Mutating a nanobody against a YCII-related protein

The target is a YCII-related domain-containing protein from Actinomycetes.

Target sequence: MAEYFLVTQIPGPAWDESRPRREQDGWDEHATFVDGLVNEGVVVFGGPVGDPDFGPALLVFHAENETEIRRCLAGDPWMETILIIEGIQPWSIWVGTPPG

Starting nanobody, numbered sequentially along the chain: QVQLQQSGGGLVQAGGSLRLSCAASGRTDSIKIIGWFRQAPGKEREFVGGIYLVGDITTYADSVRGRFTISRDDAKATVYLQMNSLKPEDTAVYYCATLTSYLGVKRPEKYDIWGQGTQVTVSS

This is the structural model for those sequences.
Amino acid sequence: MAEYFLVTQIPGPAWDESRPRREQDGWDEHATFVDGLVNEGVVVFGGPVGDPDFGPALLVFHAENETEIRRCLAGDPWMETILIIEGIQPWSIWVGTPPG
Amino acid sequence: QVQLQQSGGGLVQAGGSLRLSCAASGRTDSIKIIGWFRQAPGKEREFVGGIYLVGDITTYADSVRGRFTISRDDAKATVYLQMNSLKPEDTAVYYCATLTSYLGVKRPEKYDIWGQGTQVTVSS
Repeated sequence: MAEYFLVTQIPGPAWDESRPRREQDGWDEHATFVDGLVNEGVVVFGGPVGDPDFGPALLVFHAENETEIRRCLAGDPWMETILIIEGIQPWSIWVGTPPG
Repeated sequence: QVQLQQSGGGLVQAGGSLRLSCAASGRTDSIKIIGWFRQAPGKEREFVGGIYLVGDITTYADSVRGRFTISRDDAKATVYLQMNSLKPEDTAVYYCATLTSYLGVKRPEKYDIWGQGTQVTVSS
């Protein structure tokens, strides 16, 4: 049964601190990959939190479990290099309706 | 407030191994990265390697990659630096340090709390 998850990603060891998010190596490949997850319905929406250039990213997943989320994200060319997963938390939506 | 207690070190012949320990105590919940640095006489402190505490992701300076390994024992709040295939050029005082940001892993000026230092001497 699919559930909602809050997935937080932070700059990893290959993140170039002198350049903003969209100027990191492989931005186009990363963006295309994440768009793919949105098209498959696995990612609902997301983006940078706080500072859009250097802050963490938050993605809302609709998935079966944490293992599936990690498997999906393993295909991202930025994973464990430019970005690393800080946390994956189940999200119980008690008020409002998720977009999409 | 964090305290870092280092242990290990000493004198070893070239090709030998040593393991350094860095035990953290106090207010550790804000620590994101533990870094290892070293300083040889007359030189600036240089990055050796670091560990991101989330996911235990490690990174290393080129001069030690493949020879040094960082690991963590979460139950003991301790980070280790395993140093193998040691060379005379590795002779330095080694420091562990804490970083509360995910940016600046290789930059010593970004680290806030430092261990007391541990001498490593590699004889030829």

All structures and binding effects described here are computed, and none has been measured.

What does Y52→W + G104→H + V105→Y do to the starting nanobody? In CDR2, Y52 rests against the target's G12, P13 and I84. In CDR3, the backbone of G104 hydrogen-bonds to target E17, which V105 only grazes. The combination is predicted to be advantageous and becomes the reference, the design on which further mutations are made. W52 keeps the old contacts and hydrogen-bonds to the target's backbone at P11, Y105 bonds to it at P13, and H104 adds a side-chain bond to E17. Together these plausibly outweigh the loss of a salt bridge between nanobody R107 and E17.

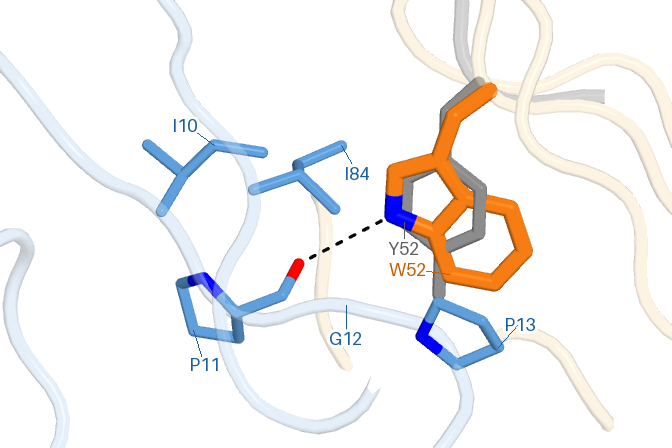
Y52→W beside target P11, G12, P13 and I84, with the old side chain gray, the new one orange and target residues blue. Dashes in these pictures mark polar contacts in a single prediction; the text follows the consensus of the predictions, so the two can differ.

How does T58→N + Y102→F + L103→E fare? T58 skims the target's P13, Y102 lies against I10 and P11 while hydrogen-bonding to E86, and L103 touches P11 and E17. The result is a large predicted loss, with no reliable binding pose. Phenylalanine lacks the hydroxyl for bonding to E86, and a glutamate at 103 may be repelled by E17.

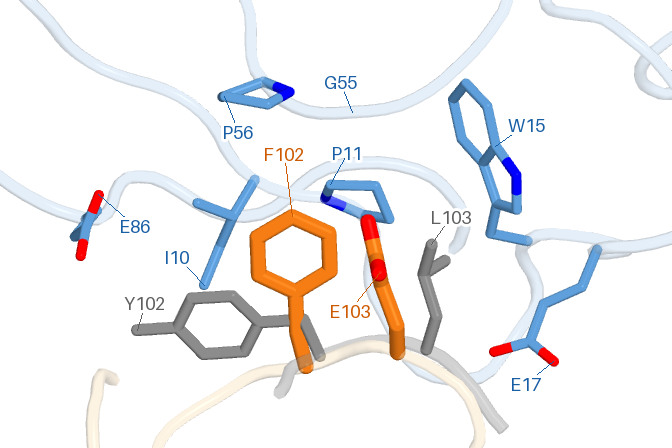
Y102→F + L103→E near target I10, P11, E17 and E86.

What about W52→F + V54→I + H104→G? W52 bonds to the target's P11 backbone, V54 leans on E86, and H104 holds E17. This variant underperforms badly in silico and cannot be placed with confidence. It gives up side-chain hydrogen bonding at 52 and 104 while adding bulk at 54, and any of these could contribute.

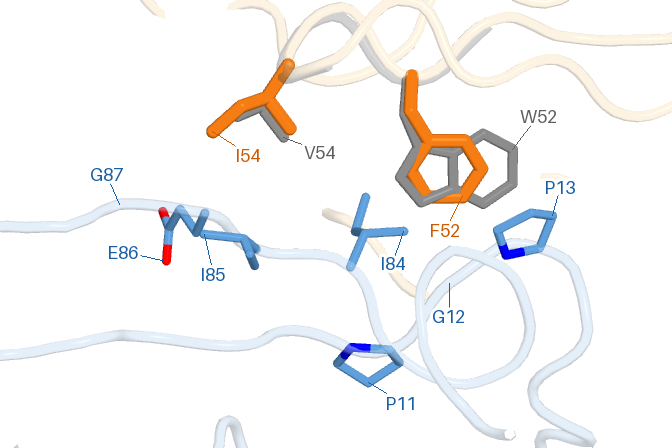
W52→F + V54→I with target P11, P13, I84 and E86.

Where does I57→V + Y102→H + L103→I lead? I57 contacts the target's P13, E80 and I84, Y102 reaches I10, P11 and E86, and L103 spans P11 and E17. The set is predicted to be highly damaging. A pose survives, but V57 no longer reaches E80, H102 makes no bond to E86, and I103 loses E17. Shorter or differently branched side chains seem to leave the interface thinner.

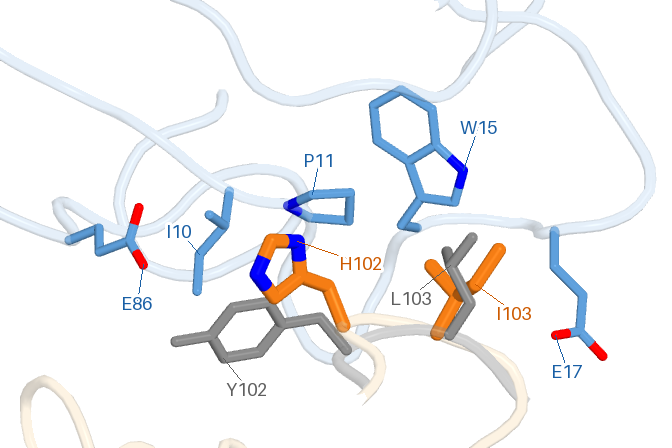
Y102→H + L103→I alongside target I10, P11, E17 and E86.

How does the nanobody respond to K32→R + I57→Y + H104→V? In the reference, K32 of CDR1 forms a salt bridge with the target's E86, I57 sits against P13, E80 and I84, and H104 bonds to E17. A steep predicted loss follows, and the pose becomes uncertain. Arginine preserves the charge, so likelier causes may be crowding by tyrosine or valine's inability to hydrogen-bond through its side chain.

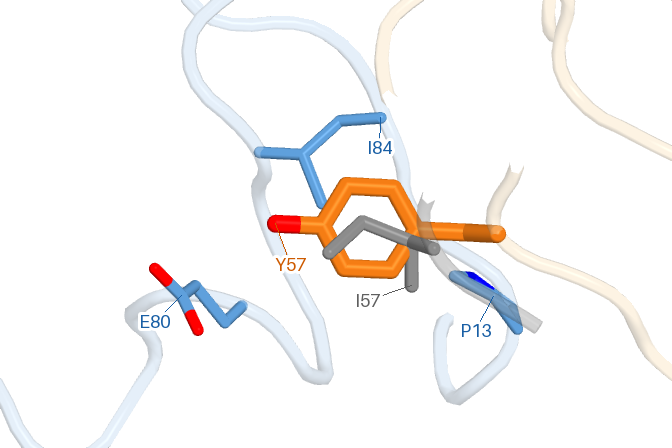
I57→Y next to target P13, E80 and I84.

What happens with V54→L alone? V54 rests on the target's E86, in a strand. The mutation is predicted to be severely damaging, leaving no dependable pose. Leucine is only one carbon larger, which suggests that this spot has little room or needs valine's particular shape.

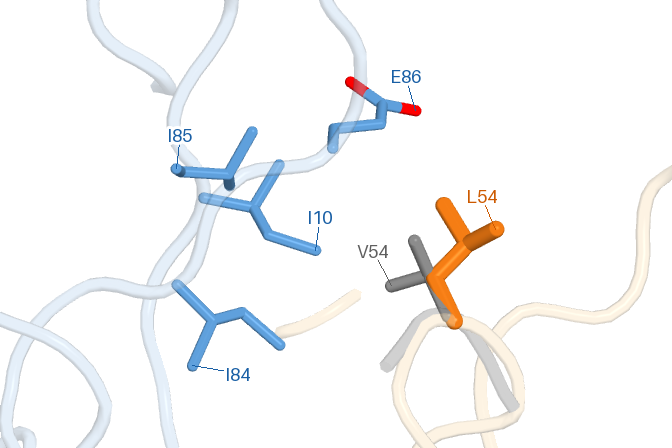
V54→L beside target I84, I85 and E86.

What comes of T58→D + L103→D + Y105→F? T58 is at the fringe of the target's P13, L103 touches P11 and E17, and Y105 lies on P13 and bonds to its backbone. In silico, the variant falls far below the reference and finds no convincing pose. It brings negative charge toward an acidic surface and removes the hydroxyl at 105, both plausible costs.

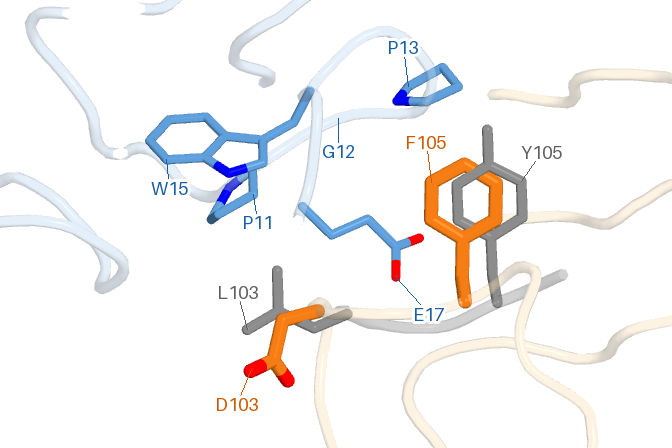
Y105→F + L103→D near target P11, P13 and E17.

How does W52→F + H104→G + Y105→R compare? The outgoing residues bond to the target's P11, E17 and P13, respectively. This is a predicted loss, though the pose holds. R105 keeps the P13 bond and forms a salt bridge with target E17, and nanobody L103 gains contact with target F54. That apparently cannot offset losing the P11 bond, the histidine's hold on E17 and nanobody T59's contact with P13. Since W52→F + H104→G retains a pose here, V54→I looks more suspect in the earlier trial that shared this pair.

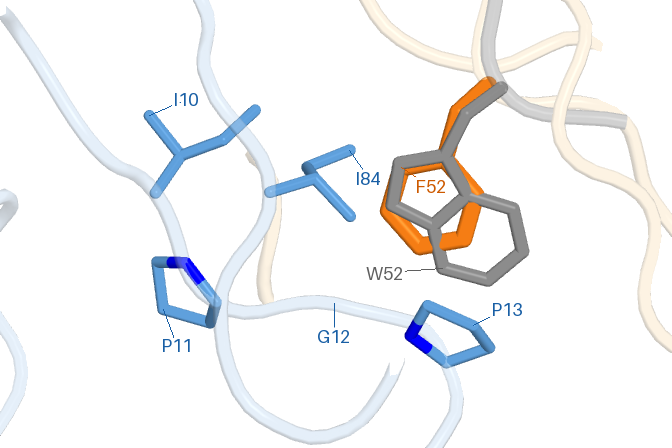
W52→F with target P11, G12, P13 and I84.

What is the effect of W52→V + T58→R + Y102→F? W52 covers the target's G12, P13 and I84 and bonds to P11, T58 brushes P13, and Y102 bonds to E86. The variant underperforms by a wide margin in silico, without a trustworthy pose. Valine probably cannot fill the space of an indole ring, and the hydroxyl at 102 is missing again.

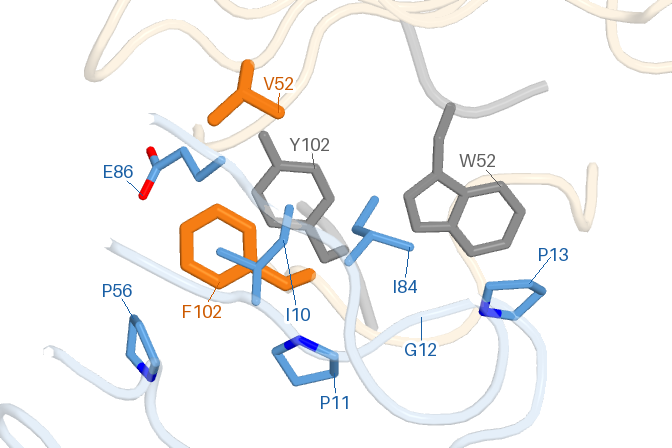
Y102→F + W52→V near target I10, P11, P13, I84 and E86.

What does K32→Y + G55→A + L103→Y bring? K32 pairs with the target's E86, nanobody G55 has no lasting contact, and L103 touches target P11 and E17. This variant outperforms the reference in silico and replaces it. Y32 meets the target's I10 and hydrogen-bonds to E86, while A55 makes no stable contact. Y103 stays on P11 and bonds to the backbone of target F54. That extra anchor may help, although the mutations are not tested separately here.

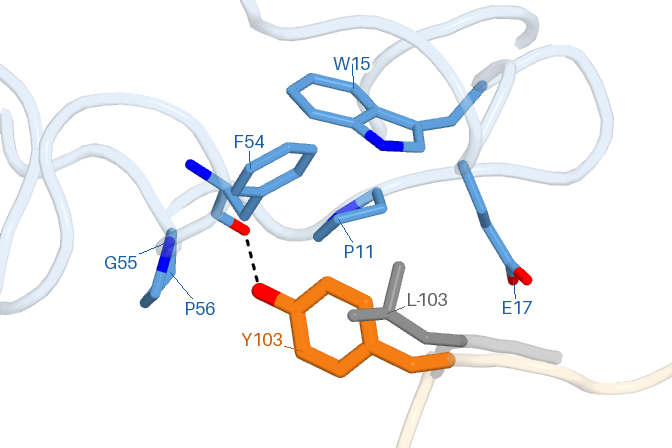
L103→Y among target P11, E17, F54, G55 and P56.

How does T59→M + Y102→Q + Y105→K turn out? T59 and Y105 both contact the target's P13, with Y105 also bonding to its backbone, and Y102 now lies on I10 and P11. The predicted loss is large, and no pose is well supported. Flexible chains may be poor substitutes for flat rings against these prolines.

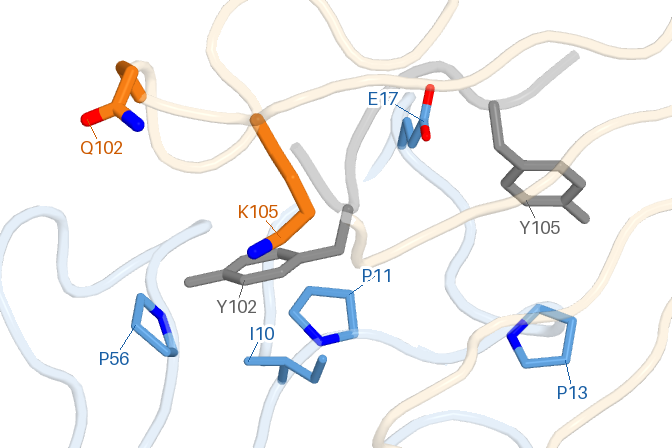
Y102→Q + Y105→K laid onto the earlier design's pose, with target I10, P11, P13 and E17.

What does Y32→V do by itself? Y32 touches the target's I10 and bonds to E86. The mutation is predicted to be damaging. V32 makes no persistent contact, so this position appears to need both reach and a polar tip that can engage the glutamate.

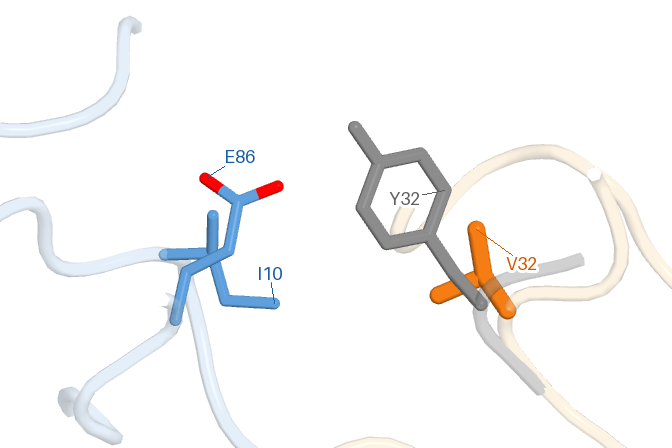
Y32→V beside target I10 and E86.

What follows from Y103→L + H104→S + Y105→T? These CDR3 neighbors bond to the target's F54 backbone, E17 and P13 backbone, respectively. The variant does far worse in silico, and its placement is unresolved. Leucine has served at 103 before, but shrinking this whole stretch probably removes too much contact at once.

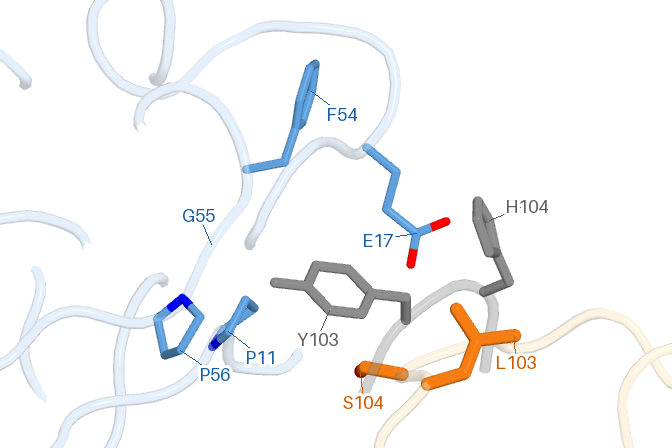
H104→S + Y103→L laid onto the earlier design's pose, with target P11, E17 and F54.

How about W52→Y + Y103→L + Y105→V, which restores the starting residues there? The outgoing rings bond to the target's backbone at P11, F54 and P13. The reversal is a predicted loss. Y52 and L103 recover their original contacts and V105 just grazes target E17, but none makes those backbone bonds. Nanobody H104 also sits less snugly on E17, while Y32 gains contact with E86. The pattern supports the backbone bonds as a group.

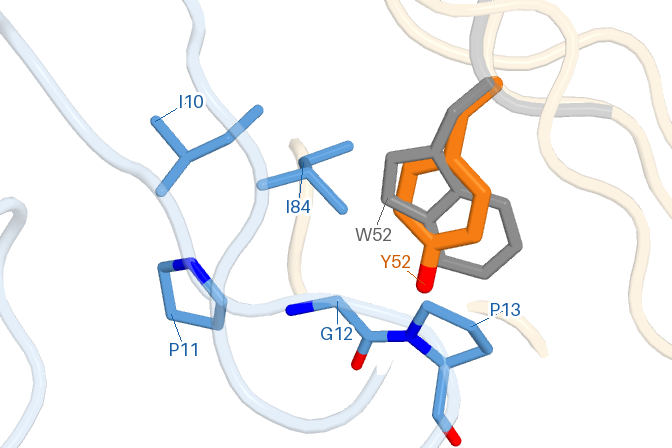
W52→Y near target P11, G12, P13 and I84.

Where does Y32→R + V54→F + Y102→D leave the design? Y32 bonds to the target's E86, V54 rests against it, and Y102 covers I10 and P11. The combination is predicted to be very damaging and yields no credible pose. Phenylalanine adds bulk where even leucine fits poorly in the predictions, and aspartate puts negative charge near E86.

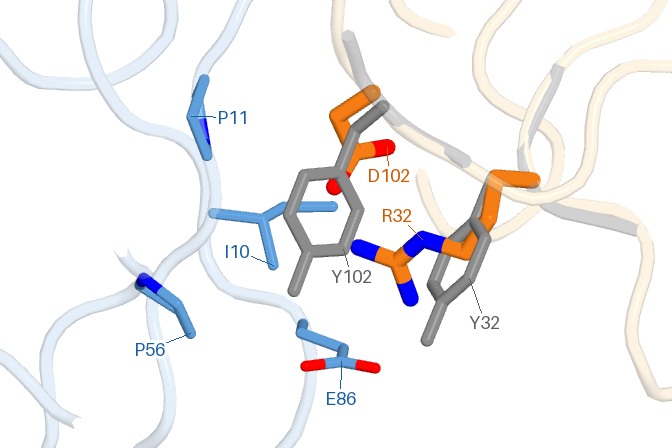
Y102→D + Y32→R laid onto the earlier design's pose, with target I10, P11 and E86.

What results from I33→V + W52→F + H104→G? I33 has no regular contact with the target, whereas W52 bonds to its P11 and H104 to its E17. The variant underperforms in silico. V33 stays out of contact, F52 loses the P11 bond, and G104 keeps only its backbone bond to E17. Nanobody V54 and Y102 pick up target I84 and P56, but Y103 slips off P11. The missing hydrogen bonds are again a likely cost.

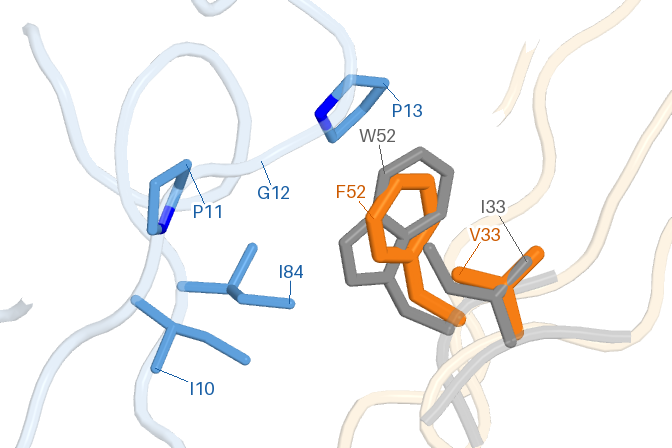
W52→F + I33→V with target I10, P11, P13 and I84.

What does Y32→K change? Y32 lies against the target's I10 and hydrogen-bonds to E86. Returning to lysine is a predicted gain, and this becomes the reference. K32 restores the salt bridge, and nanobody Y102 shifts from target P11 to E86, regaining its hydrogen bond there. A positive charge seems to suit this glutamate better than a hydroxyl does. The earlier gain that introduced Y32 therefore probably comes from L103→Y, G55→A or both.

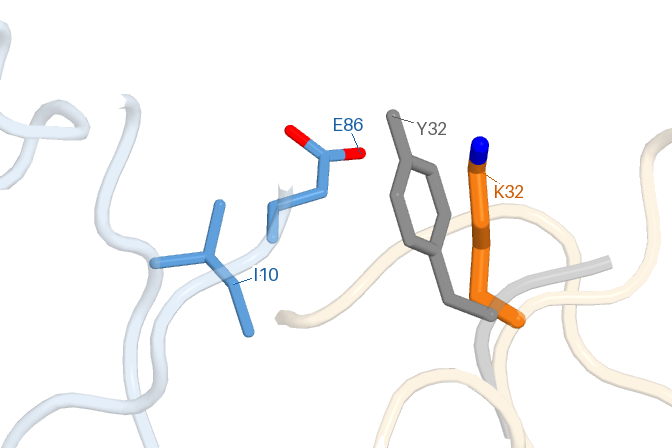
Y32→K next to target I10 and E86.

How does A55→S + Y102→F + Y105→L perform? A55 lightly touches the target's I84, Y102 contacts I10 and bonds to E86, and Y105 bonds to the P13 backbone. A heavy predicted loss results, with no settled pose. Neither phenylalanine nor leucine can supply the hydroxyl it replaces, which may explain the drop.

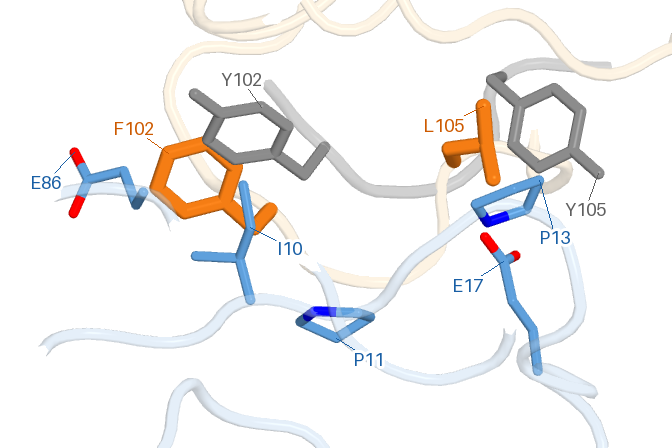
Y102→F + Y105→L near target I10, P13 and E86.

The best design overall carries Y52→W + G55→A + L103→Y + G104→H + V105→Y. It far outperforms the starting nanobody in silico, and its interface is predicted with confidence.

Final sequence: QVQLQQSGGGLVQAGGSLRLSCAASGRTDSIKIIGWFRQAPGKEREFVGGIWLVADITTYADSVRGRFTISRDDAKATVYLQMNSLKPEDTAVYYCATLTSYYHYKRPEKYDIWGQGTQVTVSS

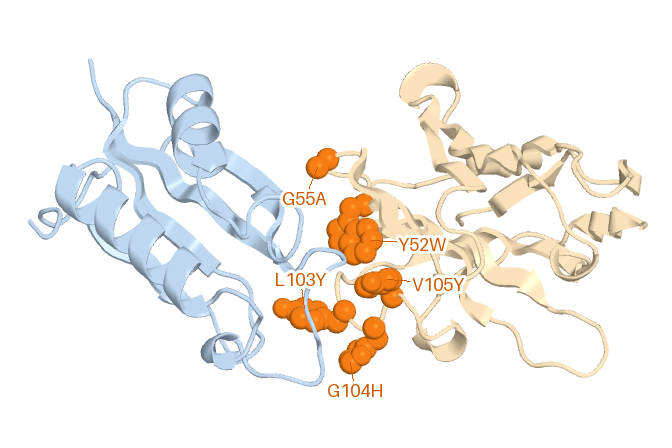
The final complex, with the target pale blue, the nanobody pale orange and side chains that differ from the start as orange spheres.

For this target, the predictions favor rings that both cover its surface and hydrogen-bond to its exposed backbone: nanobody W52 at target P11, Y105 at P13 and Y103 at F54. The target's glutamates call for complementary partners, with nanobody K32 and Y102 engaging E86 and H104 engaging E17. In CDR2, compact V54 suits the strand at target E86, I57 reaches P13, E80 and I84, and T59 adds contact with P13.

The predictions disfavor a larger residue at nanobody position 54 and a short nonpolar one at 32, the losses shown by single mutations. Evidence from combined mutations is less specific, but it argues against replacing Y102, stripping hydrogen-bonding groups from 52, 104 or 105, and placing acidic side chains near the target's E17 and E86.